Tuning a helical minibinder against a HAD-IA family hydrolase

The starting design is an 83-residue minibinder that lays its first two helices against a largely helical face of a HAD-IA family hydrolase from Actinomadura litoris. All structures and binding effects described here are computed, not measured.

Target: MITRTTCITFDYGGTLSDLYAHPDPELGMRPVTAEAIDTVRALAGQGYRLVLLSNTGPSQDRTRALDRAGVLDVFTALLQSHQTGILKPDPLAYAAVCHAAGCPPEQVMVVGDNYTNDVAGPLAYGMRAAVLRPGGLGPDEHLPYGLHLLRRLTDLPPLLARERQGHRP

Starting design: DEIDAEELFERLFERFKKLVDEFKANKDDPERAKERFADVIKLFDVARTIFGGASSERIKTMRDSFENSFDNFKKSFKRRFLG

The predicted pose of the binder on its target:
């Protein structure tokens, strides 16, 4: 038996947005990518609860970017540190996800590219993680238990589909 | 679990008070004041989502105090911006 993921928690920078894209002048930040739009819509349509967990300054309210992209309504909660005063990797940031989504940590998968905030922190809190590495793992990188490798965000729905089908032994 | 919930609530309530103070401090900048108001609304919605089902007597008392403070804050905004 494997634990089923029910909540997906996304970072914004480098995960829902492209760090190499130009900032949108009206948003004041990089917009949500087409890949991210497709991914969050697919996961919401499959019944996953979606939470944003982002360390932000006051000028970086991600609500505006998600609304512009037409996907604000698929998120259960937006947990932004300029509003909450709680930053990753503080364990209370991950506690807030569990409470907002109404699920225990082992049912949460955190998706992001920052090791401290989106891998080490979640794993230490008993969550699962998927690290975004477009170039693949470095030669000295390893996948500890509970960590998954994503080269593209669109790889996430197939990964979760395999989990639902029980593809361990 | 109750300890994480109480610590989380205390941190969010302290943040609420800080955001309210920032709203009040922007007397001469109505756009920034409206941004702080939106932040307070979203923080309160987050806190309500997180603590809506909590059963601890301490958290229930804190939640009631938060709601009262939020109601007073909404009156201040309406008085300033909506008449």
């Amino acid at each position: 038996m494997i634990t089923r993921t029910t909540c997906i928690t996304f970072d914004y920078g480098g995960t829902l947005s492209d760090l190499y894209a130009h900032p949108d002048p009206e948003l004041g930040m990089r917009p949500v990518t087409a890949e991210a739009i497709d991914t969050v819509r697919a996961l919401a349509g499959q019944g996953y609860r979606l939470v944003l967990l982002s360390n932000t300054g006051p000028s970086q309210d991600r609500t505006r970017a998600l609304d512009r992209a037409g996907v604000l309504d698929v998120f259960t909660a937006l947990l932004q540190s300029h509003q909450t005063g709680i930053l990753k990797p503080d364990p209370l940031a991950y506690a807030a996800v569990c409470h907002a989504a109404g699920c225990p940590p082992e049912q949460v998968m955190v998706v992001g590219d920052n090791y401290t905030n989106d891998v080490a922190g979640p794993l230490a809190y008993g969550m699962r993680a998927a690290v975004l590495r477009p170039g693949g793992l470095g030669p000295d990188e390893h996948l500890p238990y509970g960590l998954h490798l994503l080269r593209r965000l669109t790889d996430l729905p197939p990964l979760l589909a395999r989990e639902r089908q029980g593809h361990r032994p | 679990d109750e300890i994480d919930a109480e610590e989380l609530f205390e941190r969010l309530f302290e943040r609420f008070k800080k955001l309210v103070d920032e709203f009040k401090a922007n007397k001469d900048d109505p756009e920034r004041a409206k941004e702080r108001f939106a932040d307070v609304i979203k923080l309160f919605d987050v806190a309500r989502t997180i603590f809506g089902g909590a059963s601890s007597e301490r958290i229930k008392t804190m939640r009631d105090s938060f709601e009262n403070s939020f109601d007073n804050f909404k009156k201040s905004f309406k008085r300033r911006f909506l008449g």

On binder helix 1, D4 hydrogen bonds to target Y125, while E7, L8 and L12 rest on target L92, A96 and T84, respectively. Binder R11 forms a salt bridge with target D90, and R15 reaches the backbone of target H82. On helix 2, D39 and K42 face target D61 and Q83, while V46, T49 and I50 cover a mostly nonpolar patch around target L79 and A100. This design is the first baseline, and a mutation is carried forward only when its step improves on the baseline.

Step 1. Carrying R15->K + D39->E + L43->K, the binder is predicted to bind far worse than the baseline. Binder R15 and D39 both hydrogen bond to target H82, and L43 grazes target Q83 and T84. The variant has no reliable placement on the target, and the three effects cannot be separated here.

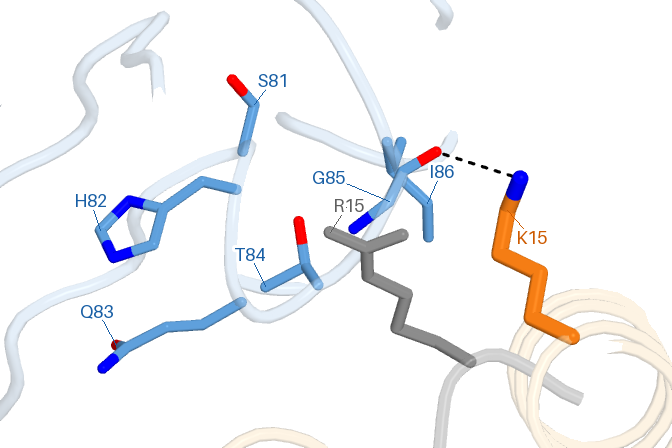
R15->K is shown near target H82, T84 and G85, with the old side chain gray, the new one orange and target residues blue. These views use one predicted model apiece and draw its polar contacts as dashes; the text counts only contacts that most of the models share.

Step 2. Judged against the baseline, R11->E confers greatly diminished predicted binding. The arginine lies across target I86 and L92 and pairs with D90. No dependable complex emerges with glutamate, plausibly because it replaces that attraction with repulsion.

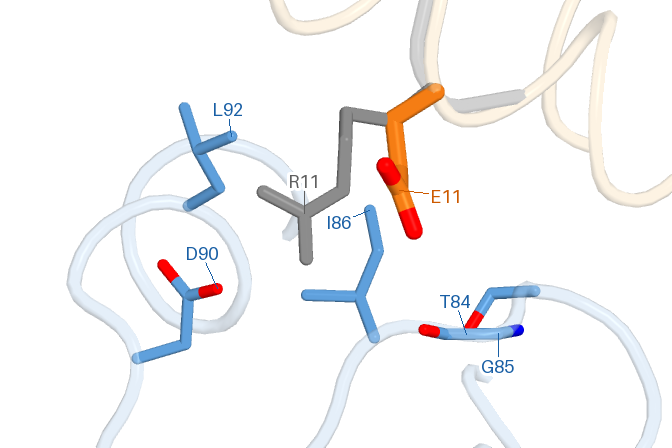
R11->E is overlaid on the baseline pose beside target I86, D90 and L92.

Step 3. In silico, T49->F should lower affinity for the target. The ring keeps threonine's contact with target A100 and adds T76, and binder L8 gains target H99. However, binder D4 loses its hydrogen bond to target Y125, and I50 leaves target A96. The extra bulk seems to shift the binder at a cost elsewhere.

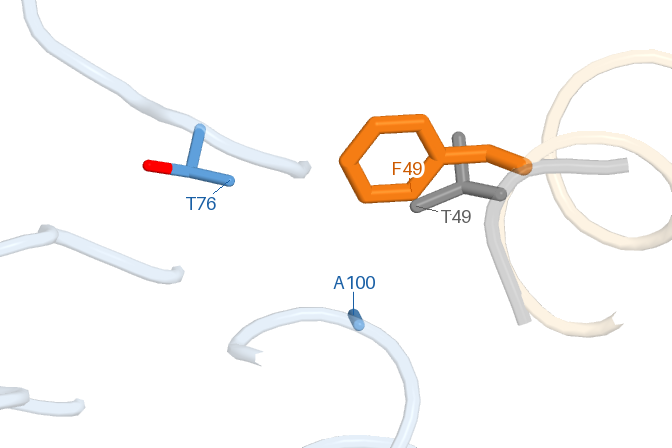
T49->F is shown with target T76 and A100.

Step 4. Carrying A5->N + D39->Y + I50->Y, the binder is expected to bind far worse than the baseline. Binder A5 only brushes target H99, but D39 bonds to target H82 and I50 nestles against target A96, H99 and A100. Either tyrosine might crowd its site, though the variant gives no trustworthy structure to check.

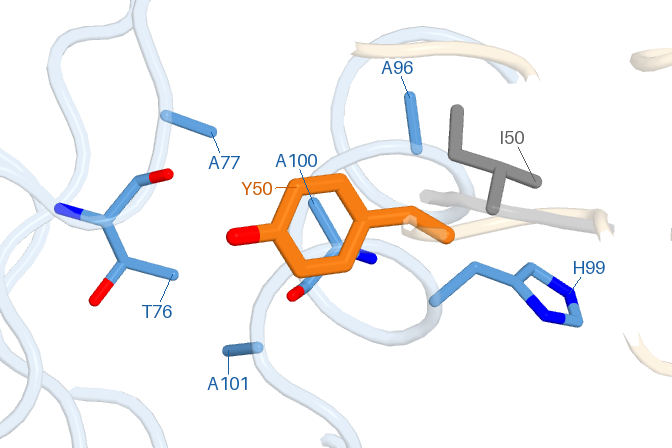
I50->Y is overlaid on the baseline pose near target A96, H99 and A100.

Step 5. Judged against the baseline, L43->K confers much weaker computed binding. The leucine makes only glancing contact with target Q83 and T84, yet lysine leaves the binder without a settled position. Partly burying a charge may be the cost. This mutation alone could account for step 1.

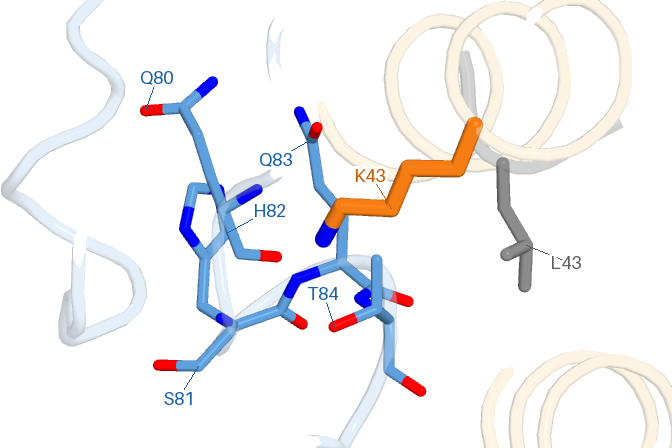
L43->K is overlaid on the baseline pose beside target Q83 and T84.

Step 6. In silico, D39->I should lower affinity sharply. The aspartate sits close to the like charge of target D61, so removing it might seem helpful. But it also hydrogen bonds to target H82 and touches Q83. Isoleucine yields no convincing complex, suggesting that a nonpolar group suits this polar site poorly.

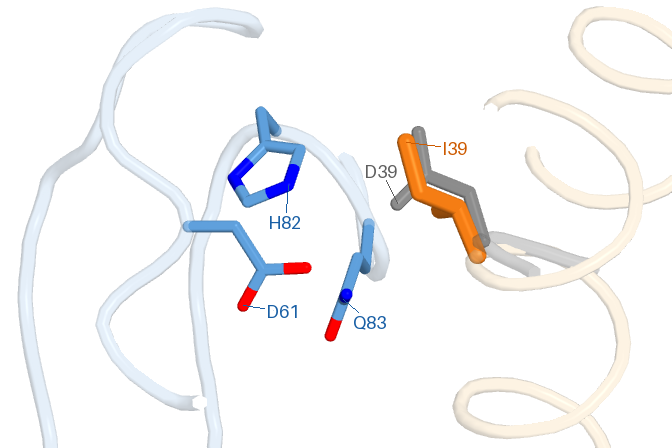
D39->I is overlaid on the baseline pose with target D61, H82 and Q83.

Step 7. Carrying L8->K, the binder is predicted to bind much worse than the baseline. Leucine rests against target A96, whereas the lysine variant cannot be placed with confidence. An alanine surface probably offers nothing to repay stripping water from a charged amine.

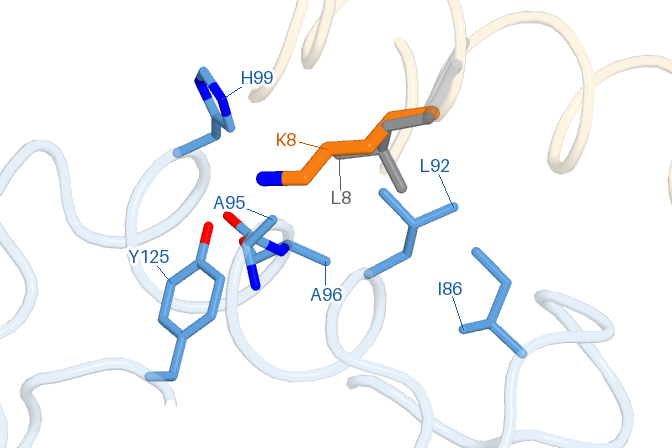
L8->K is overlaid on the baseline pose near target L92, A95 and A96.

Step 8. Judged against the baseline, L8->I + D39->E + K42->R confers diminished predicted binding. Binder I8 keeps target A96 and adds L92 and A95. However, E39 holds none of aspartate's contacts steadily, and R42 retains target Q83 but loses lysine's salt bridge to D61. Elsewhere, binder D4, R15 and T49 gain contacts, while V46 leaves target L79 and I50 leaves target A100. The losses along helix 2 may outweigh the gains, but no single mutation can be blamed.

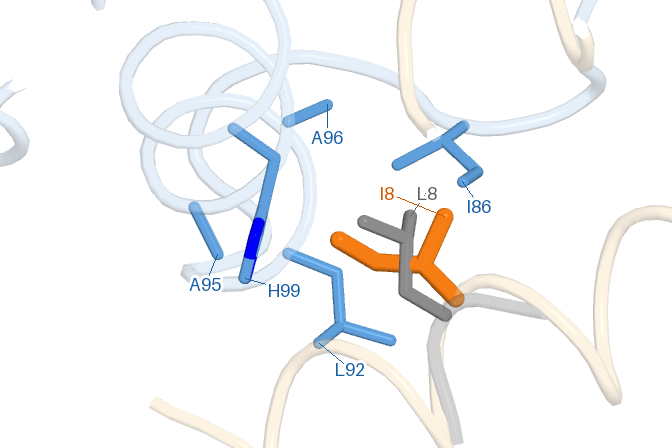
L8->I is shown with target L92, A95 and A96.

Step 9. In silico, L8->H should lower affinity greatly. Leucine's contact with target A96 gives way to an uncertain binding arrangement. Histidine is mostly neutral, so together with step 7 this suggests that the site is sensitive to polarity or shape as well as charge.

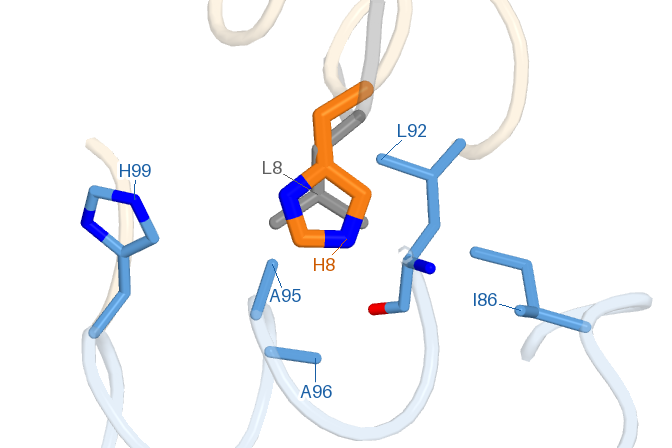
L8->H is overlaid on the baseline pose near target L92, A96 and H99.

Step 10. Carrying R11->L + R15->K + V46->I, the binder is expected to bind far worse than the baseline. Leucine cannot reproduce the salt bridge to target D90, and the other mutations alter side chains that meet target H82 and L79. The missing charge pair would fit step 2, but without a credible complex the cause stays open.

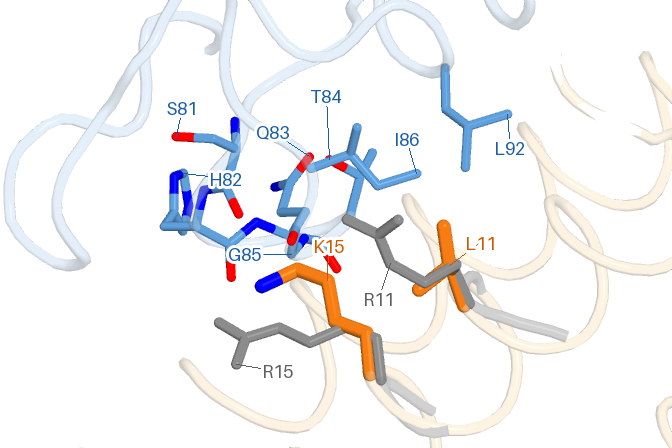
R11->L + R15->K is overlaid on the baseline pose near target H82, I86 and L92.

Step 11. Judged against the baseline, D39->F confers much poorer modelled binding. Phenylalanine cannot replace aspartate's hydrogen bond to target H82, and no clear binding position results. Like isoleucine, it probably mismatches these polar surroundings.

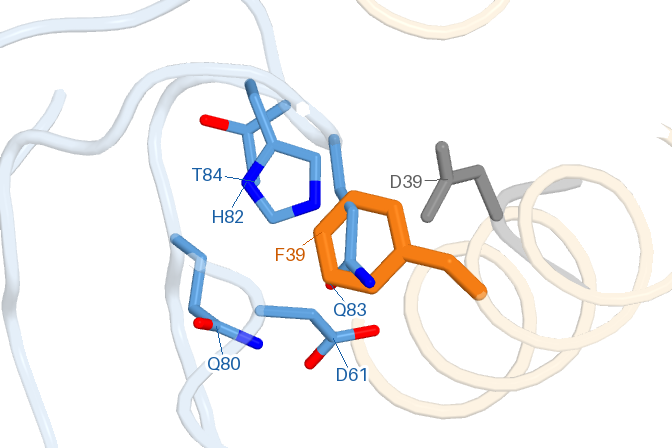
D39->F is overlaid on the baseline pose beside target D61, H82 and Q83.

Step 12. In silico, A5->T + E7->Y + D39->K should lower affinity steeply. In the baseline, A5 skims target H99, E7 leans on target L92, and D39 bonds to target H82. Lysine could in principle pair with target D61, yet the variant finds no reliable fit. The accompanying mutations prevent a verdict on the charge reversal itself.

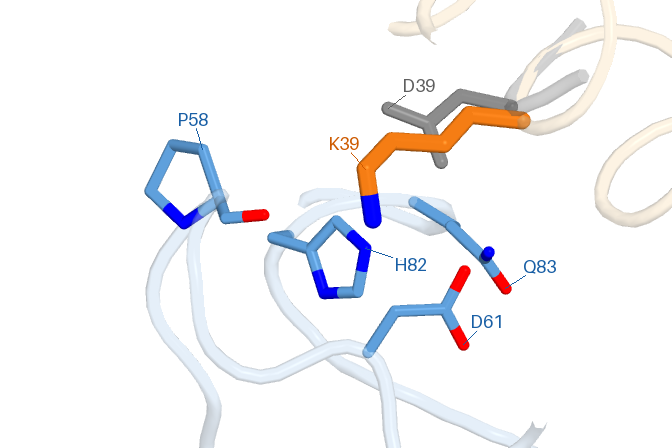
D39->K is overlaid on the baseline pose near target P58, D61 and H82.

Step 13. Carrying D4->E, the binder is predicted to bind far better than the baseline. Glutamate preserves the hydrogen bond to target Y125 and adds packing against both Y125 and A95. Its extra methylene apparently lets the side chain lie along the surface while the carboxylate still reaches its partner. This variant becomes the baseline.

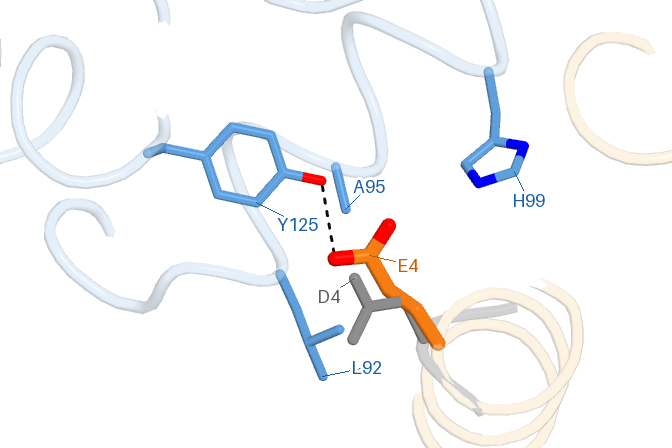
D4->E is shown with target A95 and Y125.

Step 14. Judged against the new baseline, D45->N + V46->L + I50->A confers greatly diminished predicted binding. Binder D45 has no lasting target contact, but V46 covers target L79 and I50 covers target A96, H99 and A100. The variant's placement is unresolved. Reshaping one nonpolar side chain and truncating another may spoil this patch, although neither is tested alone.

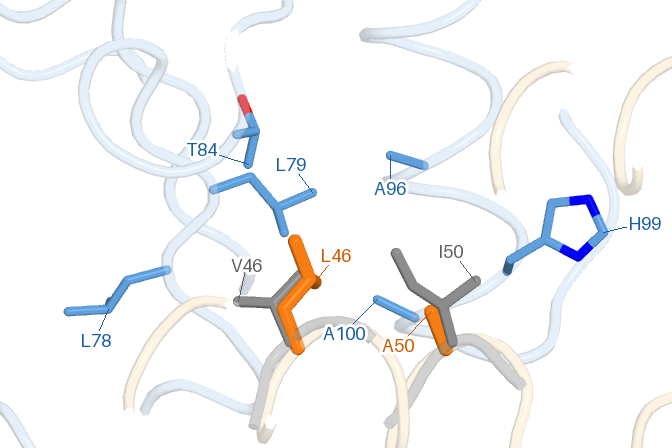
V46->L + I50->A is overlaid on the baseline pose near target L79, A96 and A100.

Step 15. In silico, R15->N + A38->S + K60->L should raise affinity for the target. Asparagine keeps arginine's packing against target T84 and G85, but hydrogen bonds to the backbone of Q83 instead of H82. Binder L43 also settles against target Q83. Binder positions 38 and 60 make no steady target contact before or after. The shorter N15 may allow a closer fit, though indirect help from the other mutations cannot be excluded. All three are kept.

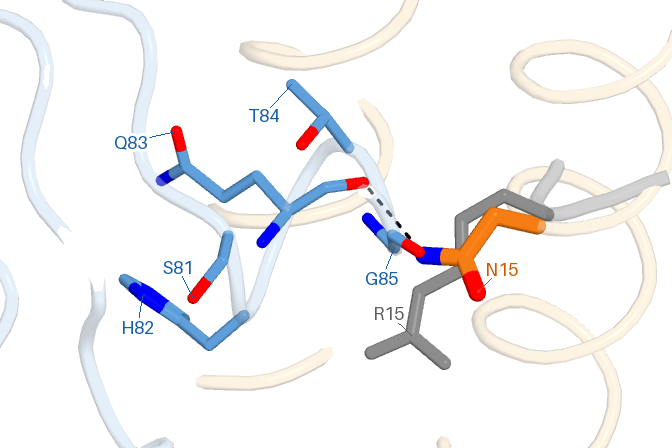
R15->N is shown with target H82, Q83, T84 and G85.

The best design overall carries D4->E + R15->N + A38->S + K60->L. It is predicted to bind far better than the start, with a confidently modelled interface.

Final design: DEIEAEELFERLFENFKKLVDEFKANKDDPERAKERFSDVIKLFDVARTIFGGASSERILTMRDSFENSFDNFKKSFKRRFLG

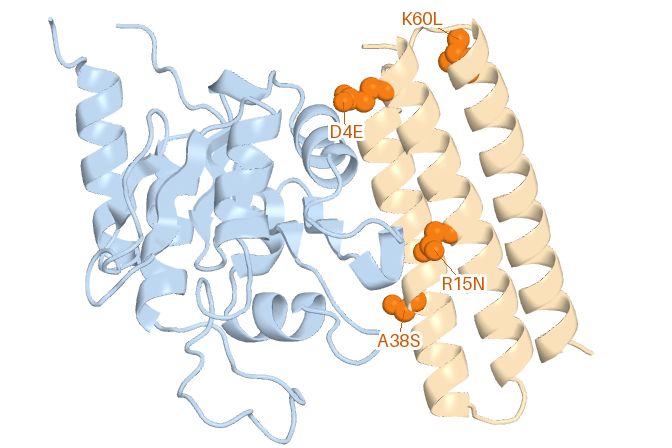
The whole final complex shows the target in pale blue and the binder in pale orange, with side chains that differ from the start as orange spheres.

On binder helix 1, the predictions favor glutamate at position 4 to reach target A95 and Y125, an aliphatic side chain at 8 against target A96, and arginine at 11 to pair with target D90. Asparagine at 15 suits the target backbone at Q83, though it is tested only in combination.

On helix 2, they favor keeping D39 for target H82 and K42 for target D61, along with nonpolar L43, V46 and I50 and the compact T49. They disfavor lysine or histidine at binder position 8, a negative charge at 11, hydrophobic replacements at 39, lysine at 43 and a bulky ring at 49.